# Designing a minibinder against a fumarylacetoacetase-like protein

The target is a fumarylacetoacetase-like C-terminal domain-containing protein from a Marinimicrobia bacterium.

Target sequence: MEDAYRIQQLITKHKIRKGQKIIGWKLGYTSLAMREQMNVAEPNYGPLLNGMILFSGSSVSKELVQPKVEPEIAVKFGKSLSGSVTFDEIVDAVESAYGALEIVDSVYDSYNFKIQDNTADGSSAAQFVLGPTIEKYSLEKTEVVFLKNGNIVDTCKGSAASGHPLNGIFWLIKSLGEHGSRIEAGQIVITGGLTSAVDIRKGDHIRAILEGSKEVEVYGYE

Starting binder: MSELEEIIRIMGLDELEDPEDQEELAEIFEILRVASMSLGTFRAVLRQLDRDERRAIARALGQDPERLIALDDEGVEKAYEAFRRRFR

This is the structural model for those sequences.
Amino acid sequence: MEDAYRIQQLITKHKIRKGQKIIGWKLGYTSLAMREQMNVAEPNYGPLLNGMILFSGSSVSKELVQPKVEPEIAVKFGKSLSGSVTFDEIVDAVESAYGALEIVDSVYDSYNFKIQDNTADGSSAAQFVLGPTIEKYSLEKTEVVFLKNGNIVDTCKGSAASGHPLNGIFWLIKSLGEHGSRIEAGQIVITGGLTSAVDIRKGDHIRAILEGSKEVEVYGYE
Amino acid sequence: MSELEEIIRIMGLDELEDPEDQEELAEIFEILRVASMSLGTFRAVLRQLDRDERRAIARALGQDPERLIALDDEGVEKAYEAFRRRFR
């Protein structure tokens, strides 16, 4: 795992030298069930770069290999976080919360990869869509309906992410700290997949509806 | 000799016209060297690079650019094996 994060940092540094900027982080393997299934001891993380962000209604890049989409809750921090924090301090640090879609990309055939490969791959981060502002209090109770091509594929609550979307932030702060980083004011964290990811291909329309009426959407590549 | 200068020599990058391109590609090969512990981590680096970078890597390794740009399994495996032959 240490070598995998080293590779992730080197790639990130290369992209920063080419003009990109870290705008946040994404959490992977936030589900205990998924970690048990994949024999993974803890979550991982990957950086979100400014070139990854899409507007709701955009199309995914045609350069992606095997894109999949999952609904998530994103939080934007109004102040930096590091070290030992309480849950209330994390809540106070959140400036705003959003409905979101993460677009992950995989070059591995099926799930025949190791957690080290996924971590070196930036936790499969490829693109993300930042959607509408949602109520930031009671995020574990946020209702989510996930649709593909007009059909409901799943429904869930924000509690699907680590029991509460902000629970993963404790782990993220500690892990970033071990690697010489922290959550910086203005950064966004995508707090973990709420459902199984779905494939996205040309002609597909993927949507999440949050709080009964707020929606975020992405289209397959043109 | 720095590690980047060594990589430029090993990969024959001194034949590139632009010195900035030589240095950039050498940095990419240094990342690939760190990732060459397994095919899986090598592939993870390639996915995160752009198409022009993959093309340049394939050319430097004497491999098919179109297969590596597409991240084709055989193309990636051949590039990995070619890379490891140059770095023991």
């Amino acid at each position: 795992m240490e070598d995998a994060y080293r590779i992730q940092q080197l790639i990130t540094k290369h992209k920063i030298r080419k003009g990109q900027k870290i705008i946040g982080w994404k959490l992977g393997y936030t589900s205990l069930a998924m970690r048990e299934q994949m024999n993974v001891a803890e979550p991982n993380y990957g950086p979100l770069l400014n070139g990854m962000i899409l507007f709701s209604g955009s199309s995914v890049s045609k350069e992606l290999v095997q894109p999949k989409v999952e609904p998530e809750i994103a939080v934007k921090f109004g102040k930096s976080l590091s070290g030992s924090v309480t849950f209330d301090e994390i809540v106070d640090a959140v400036e705003s919360a959003y409905g979101a879609l993460e677009i992950v990309d995989s070059v591995y055939d099926s799930y025949n990869f190791k957690i080290q490969d996924n971590t070196a791959d930036g936790s499969s981060a490829a693109q993300f869509v930042l959607g509408p502002t949602i109520e930031k209090y009671s995020l574990e109770k946020t209702e989510v309906v996930f649709l593909k091509n007009g059909n409901i594929v799943d429904t869930c609550k924000g509690s699907a992410a680590s029991g509460h979307p902000l629970n993963g932030i404790f782990w993220l702060i500690k892990s970033l700290g071990e690697h010489g980083s922290r959550i910086e004011a203005g950064q966004i964290v995508i707090t973990g997949g709420l459902t199984s990811a779905v494939d996205i291909r040309k002609g597909d329309h993927i949507r999440a509806i949050l709080e009964g009426s707020k929606e975020v959407e992405v289209y397959g590549y043109e | 000799m720095s590690e980047l200068e060594e990589i430029i020599r090993i990969m024959g990058l001194d034949e590139l016209e632009d010195p900035e391109d030589q240095e950039e590609l050498a940095e990419i090969f240094e990342i690939l060297r760190v990732a060459s512990m397994s095919l899986g981590t090598f592939r993870a680096v390639l996915r995160q690079l752009d198409r022009d970078e993959r093309r340049a890597i394939a050319r430097a390794l004497g491999q098919d650019p179109e297969r590596l740009i597409a991240l084709d399994d055989e193309g990636v495996e051949k590039a990995y094996e070619a890379f490891r032959r140059r770095f023991r």

Every structure and every verdict on binding here comes from computation, not from experiment.

## 1. E20A

What verdict would you give the binder replacement E20A? Neutral; predicted binding is flat. Neither glutamate nor alanine makes a lasting target contact from this spot in helix 2, so there is apparently little to lose. The starting binder remains the parent, the best design so far and the basis for the next.

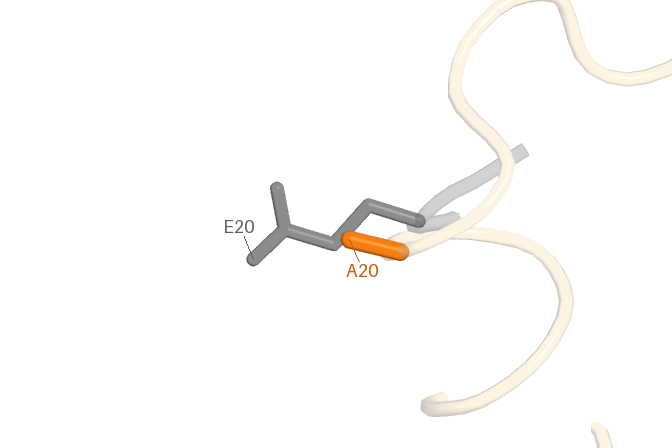
E20A, with no target residue near enough to draw; close-ups show old side chains in gray, new ones in orange and target residues in blue. Here and below, any dashes link polar atoms that lie close in one sampled model; the text goes by what most predictions agree on, which may be fewer bonds.

## 2. M37Y and R47T

Tighter or looser binding after M37Y and R47T? Neither, really, by the prediction, so the parent stays. In helix 3, R47 forms salt bridges with the target's D105 and D121, whereas threonine only touches target V107. Meanwhile, loop residue 37 goes from grazing target D3 to resting against D3 and I7. A gain may be offsetting a loss, though neither is isolated.

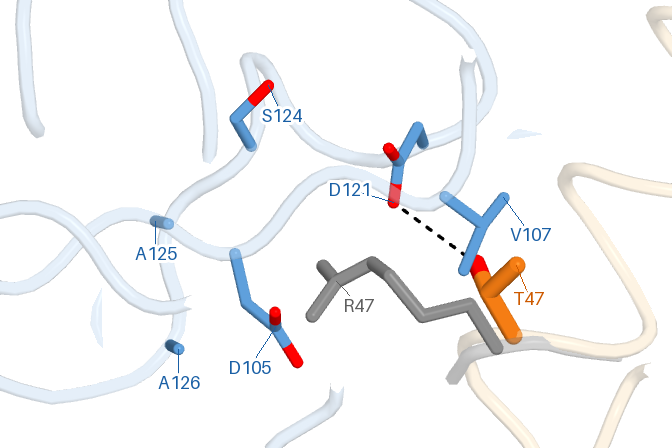
R47T beside target D105, V107, D121 and A125.

## 3. A35V

Is the A35V variant a stronger binder? No, it is predicted to be far weaker, and is set aside. Both residues touch target I7 from helix 2, but with valine the binder's T41 loses I7 and its I31 loses target H14. The branched side chain probably needs more room than this spot offers.

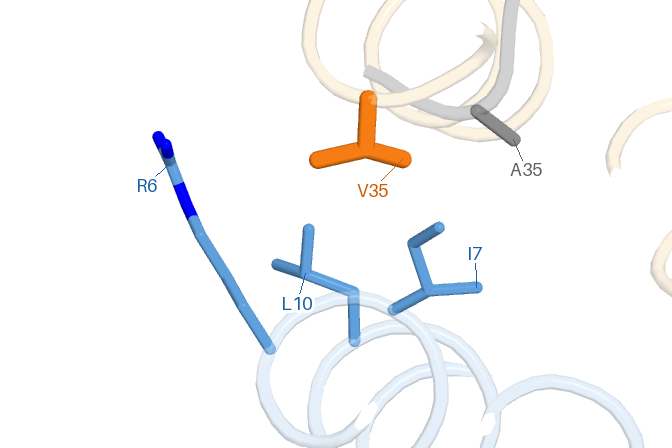
A35V with target R6, I7 and L10.

## 4. I31A and R43A

Do I31A and R43A leave predicted binding increased, decreased or unchanged? Increased, and this design becomes the parent. I31 lies against target L10, I11 and H14, while alanine only skims I7 and L10. In helix 3, A43 keeps the arginine's contacts with target V107 and Y108.

Elsewhere, the binder's D18 and E20 gain salt bridges to target R17, and its E24 trades target K18 for H14 and R17. Smaller side chains may let the helices settle differently, but neither replacement can take the credit alone.

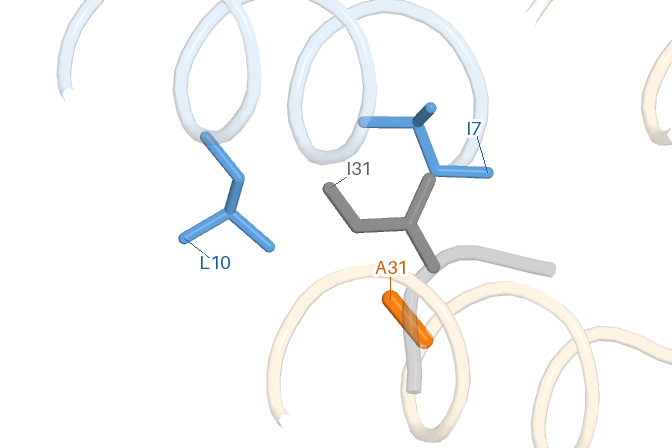
I31A near target I7 and L10, with the old binder laid onto the new pose.

## 5. L25F, E53F and L71M

How would you judge L25F, E53F and L71M together? Very unfavourable; predicted binding drops sharply, and the parent stands. In helix 2, position 25 loses target H14, and loop position 71 loses target V65 and V107. In helix 4, F53 touches H14 but cannot reproduce the glutamate's hydrogen bond to it or its salt bridge with target K18. Any of these losses could contribute.

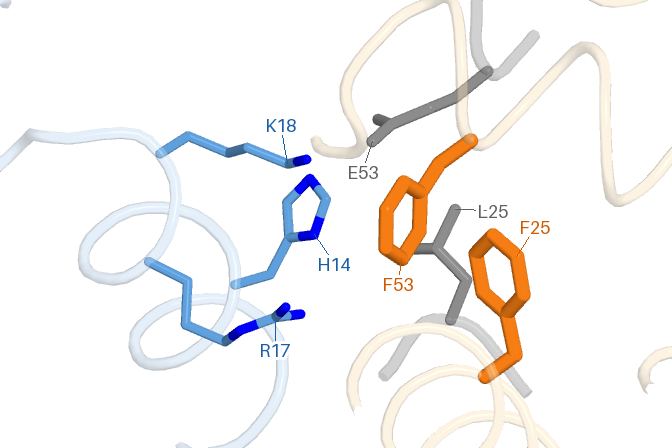
E53F and L25F around target H14, R17 and K18.

## 6. E20Q and L25A

Do E20Q and L25A tighten or loosen binding? Neither, in the model, and they are not kept. Glutamine replaces the salt bridge to target R17 with a hydrogen bond, while A25 gives up target H14. Both original interactions look dispensable, which suggests that losing L25's contact does not by itself explain design 5.

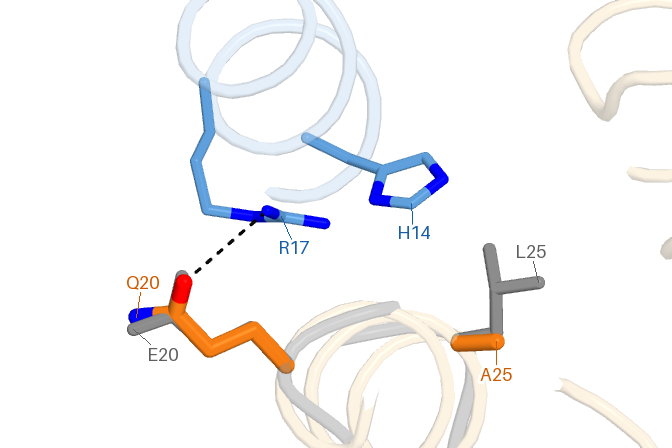
E20Q and L25A near target H14 and R17.

## 7. E24W, A43V and R51K

Do E24W, A43V and R51K make a stronger binder? No, a weaker one is predicted, so all are dropped. Tryptophan reaches target I11 and the L10 backbone, but gives up E24's hydrogen bond to target H14 and salt bridge with R17. The nearby binder residue D21 also loses target H14 and K18.

V43 keeps alanine's partners, while K51 in helix 4 loses the salt bridge to target E63. A bulky ring may disturb the polar network, although the blame cannot be separated.

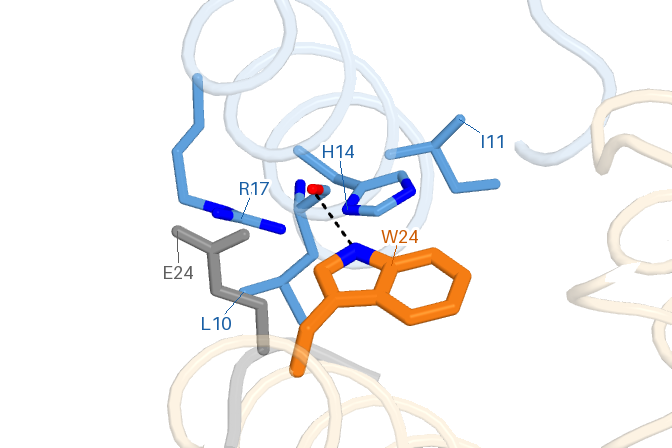
E24W among target L10, I11, H14 and R17.

## 8. D18T, D21E and D50E

How would you classify the predicted effect of D18T, D21E and D50E on binding? Decreased; the parent is retained. Threonine removes a loop salt bridge to target R17. E21 still pairs with target K18 but loses H14 and R17, and the binder's E20 loses its R17 bridge too. E50, in another loop, keeps its bridge to K18. The likeliest cost is the collective loss of charge pairing around R17.

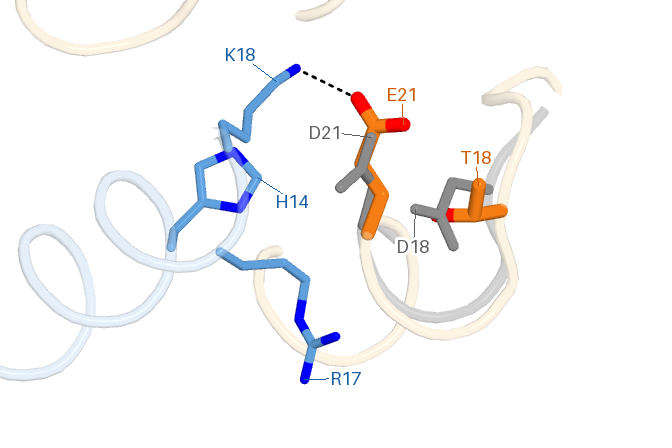
D21E and D18T facing target H14, R17 and K18.

## 9. D21Y

What is your verdict on D21Y? Unfavourable; computed binding goes down, and aspartate stays. From helix 2, tyrosine lies against target H14, R17 and K18, but the salt bridges to the last two disappear. Together with design 8, this suggests that the position suits a short acid able to engage both positive charges.

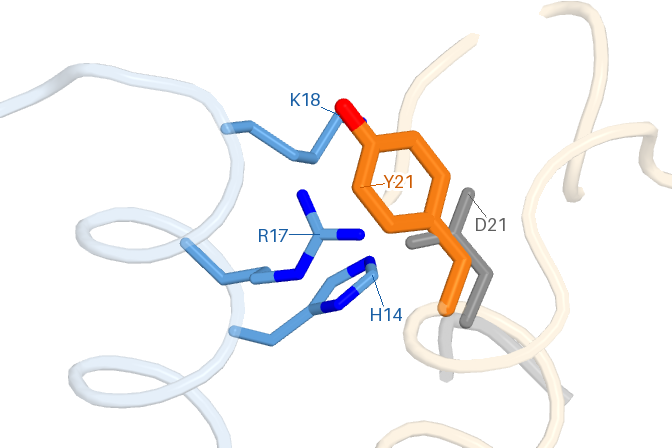
D21Y with target H14, R17 and K18.

## 10. E24Q

Tighter or looser after E24Q? Predicted binding hardly moves, so the parent is unchanged. Glutamine keeps the hydrogen bond to target H14 and exchanges the R17 salt bridge for a hydrogen bond. A polar side chain seems sufficient here, perhaps because neighbouring binder acids still pair with R17.

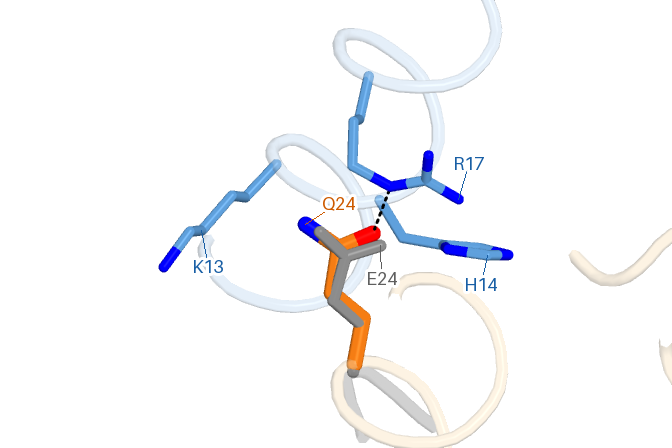
E24Q near target K13, H14 and R17.

## 11. D73P

Is the D73P variant a stronger binder? Yes, it is predicted to be stronger, and it becomes the parent. In helix 6, both residues touch target Y108 and hydrogen-bond to it through their backbone. With proline, the binder's E77 adds its own backbone hydrogen bond to Y108, and its T41 gains contact with target A120. Proline may steady the local backbone while offering the tyrosine a nonpolar surface.

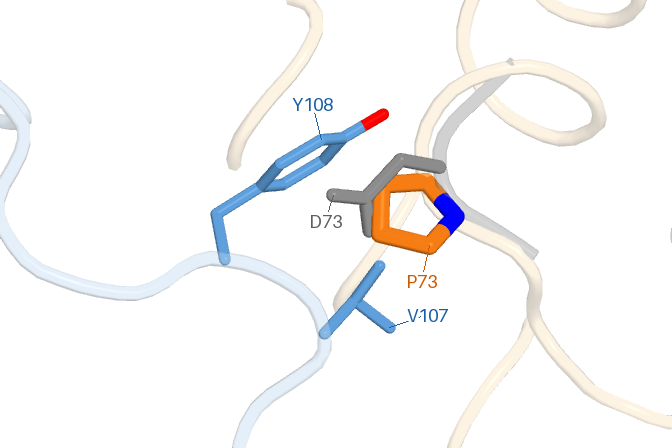
D73P beside target V107 and Y108.

## 12. R47I

Is binding increased, decreased or unchanged by R47I? Decreased, the model predicts, so arginine stays. Isoleucine touches target D105, S106 and V107, but loses the salt bridge to D121 and the hydrogen bonds to the D121 and A125 backbones. Those polar links probably matter. R47T loses them without a net penalty in design 2, but there the parent differs and M37Y may compensate.

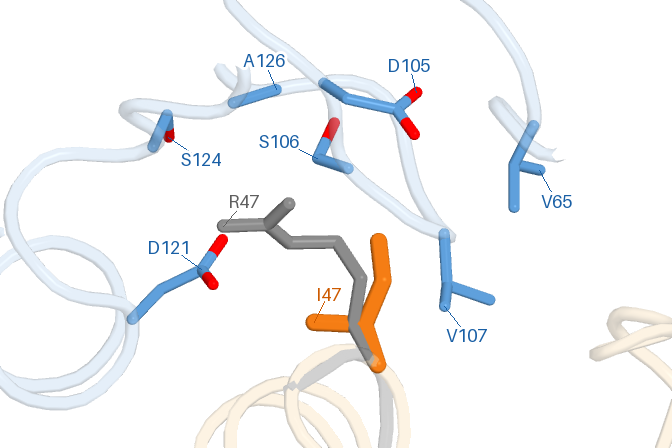
R47I among target D105, S106, V107 and D121.

## 13. E30A, L32Y and S36G

What verdict do E30A, L32Y and S36G earn? Favourable; predicted binding goes up, and all pass into the new parent. Position 30 in helix 2 and loop position 36 have no persistent target contact before or after, and Y32 touches target I7 less than leucine does. Elsewhere, the binder's A44 gains target A120 and its R47 lies closer against D121, while other contacts fade. The contacts do not clearly explain the gain.

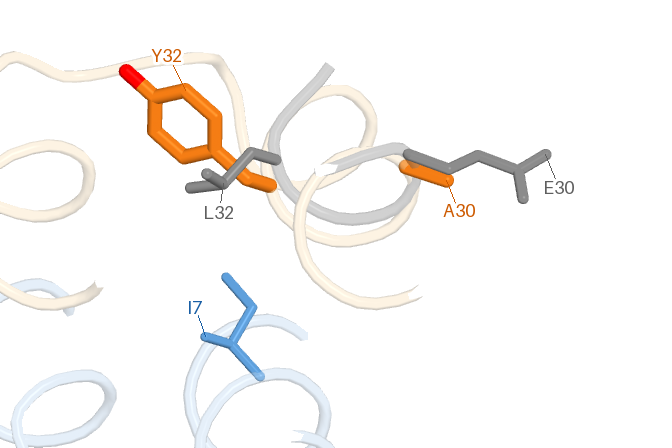
L32Y and E30A, with target I7.

## 14. E24D and V34E

Tighter or looser with E24D and V34E? Neither, as modelled, and the parent holds. The shorter D24 still hydrogen-bonds to target H14 and pairs with R17, which may be why it is tolerated. Position 34, farther along helix 2, only brushes target D3 with either side chain.

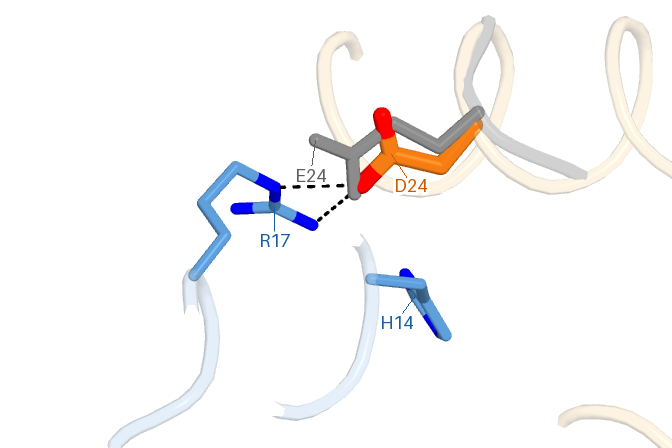
E24D facing target H14 and R17.

## 15. R51F

Does R51F give a stronger binder? No, it is expected to bind about as well, and is not adopted. In this parent, arginine makes only glancing contact with target E63, so phenylalanine has no salt bridge to break. The ring rests against E63 with no evident benefit.

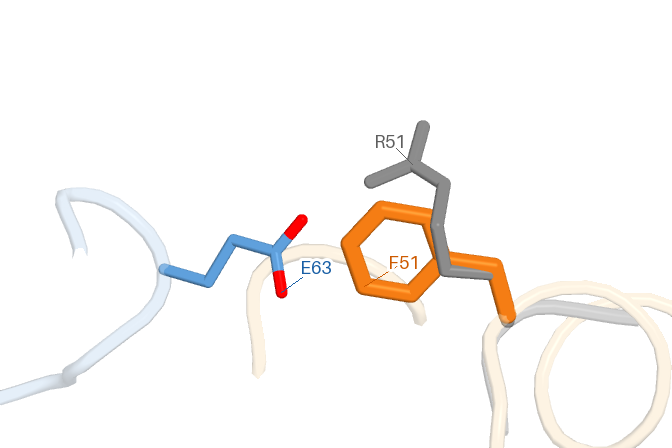
R51F next to target E63.

## 16. D14G

Where does D14G leave predicted binding: increased, decreased or unchanged? Unchanged, and the parent continues. This binder loop position makes no regular target contact as either aspartate or glycine, so its side chain probably contributes little to the interface.

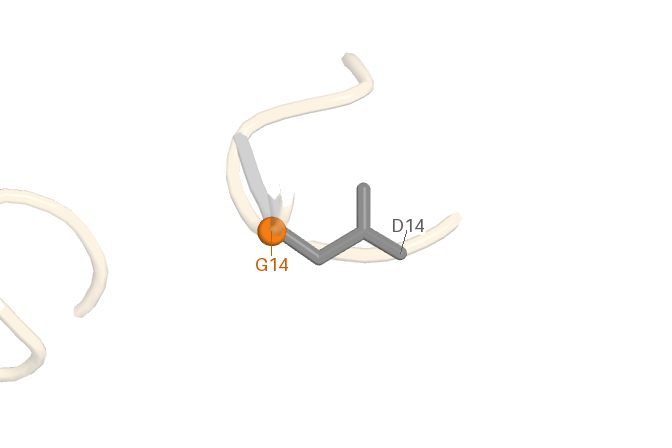
D14G, with no target residue close enough to be drawn.

## 17. A44Y

What verdict would you give A44Y? Strongly unfavourable; predicted binding falls a long way, and alanine stays. A44 sits in helix 3 against target A120 and D121. Tyrosine reaches target I11 and V107 and hydrogen-bonds to the D121 backbone, but the binder moves. Its A35, S38 and L39 lose target D3, D117 and Y108, respectively. The ring appears too large for this close approach.

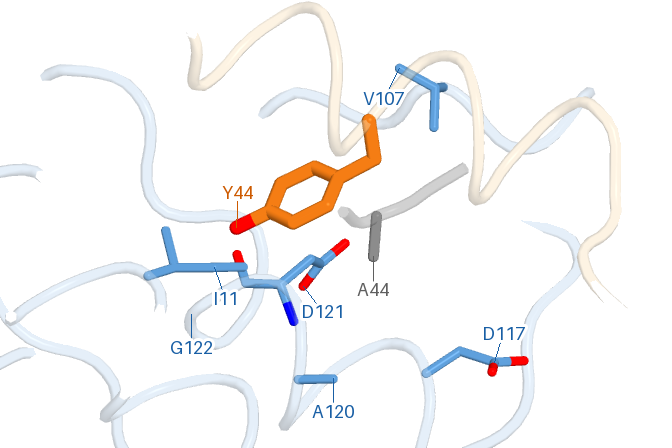
A44Y among target I11, V107, A120 and D121.

## 18. I28V and A44K

Tighter or looser binding after I28V and A44K? Much looser, by the prediction, so neither is kept. In helix 2, V28 preserves isoleucine's contacts with target L10 and I11. K44 gains a salt bridge with target D121 and a hydrogen bond to S106, yet the binder's S38 and T41 lose hydrogen bonds to target D117, and its A35 loses D3. I28V cannot be cleared, but the resemblance to A44Y points to crowding at position 44.

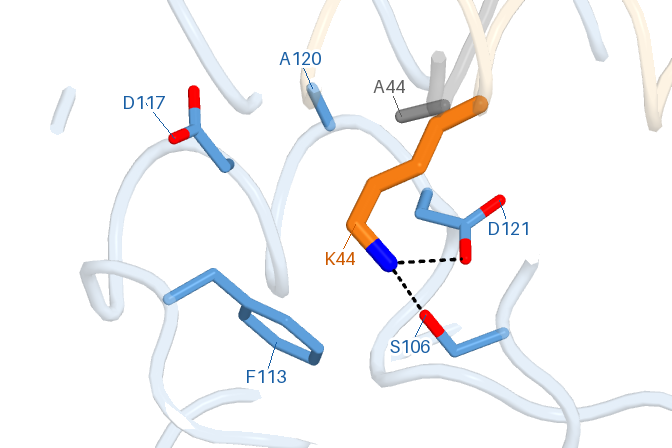
A44K among target S106, F113, D117 and D121.

## What this target wants

The best design overall is design 13, carrying E30A, I31A, L32Y, S36G, R43A and D73P. It is predicted to bind far better than the starting binder, with a confidently modelled interface.

Final binder: MSELEEIIRIMGLDELEDPEDQEELAEIFAAYRVAGMSLGTFAAVLRQLDRDERRAIARALGQDPERLIALDPEGVEKAYEAFRRRFR

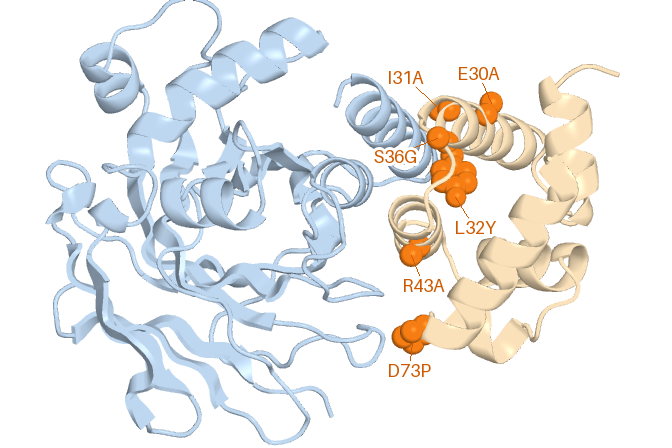
The final complex, with the target in pale blue, the binder in pale orange and side chains that differ from the start as orange spheres.

Facing the target's H14, R17 and K18, the predictions favor an acidic patch, supplied by the binder's D18, E20, D21, E24, D50 and E53. Aspartate is the preferred residue at 21, while 20 and 24 tolerate glutamine. Next to this patch, the binder's I28 provides a nonpolar contact with target L10 and I11.

Where the helices approach closely, the predictions favor small side chains: alanine at binder positions 35 and 44 and, as a pair, at 31 and 43. Around them, the binder's S38, T41, R47 and Q48 supply polar links to target D117 and D121, with arginine preferred over isoleucine at 47. The target's V107 and Y108 are covered by the binder's nonpolar L39, A43, L71, P73 and V76, and the proline is the only replacement predicted to help on its own.

The changes to avoid, by these predictions, are added bulk at 35 or 44, even when it brings new bonds, and aromatic rings in place of the acids facing H14, R17 and K18.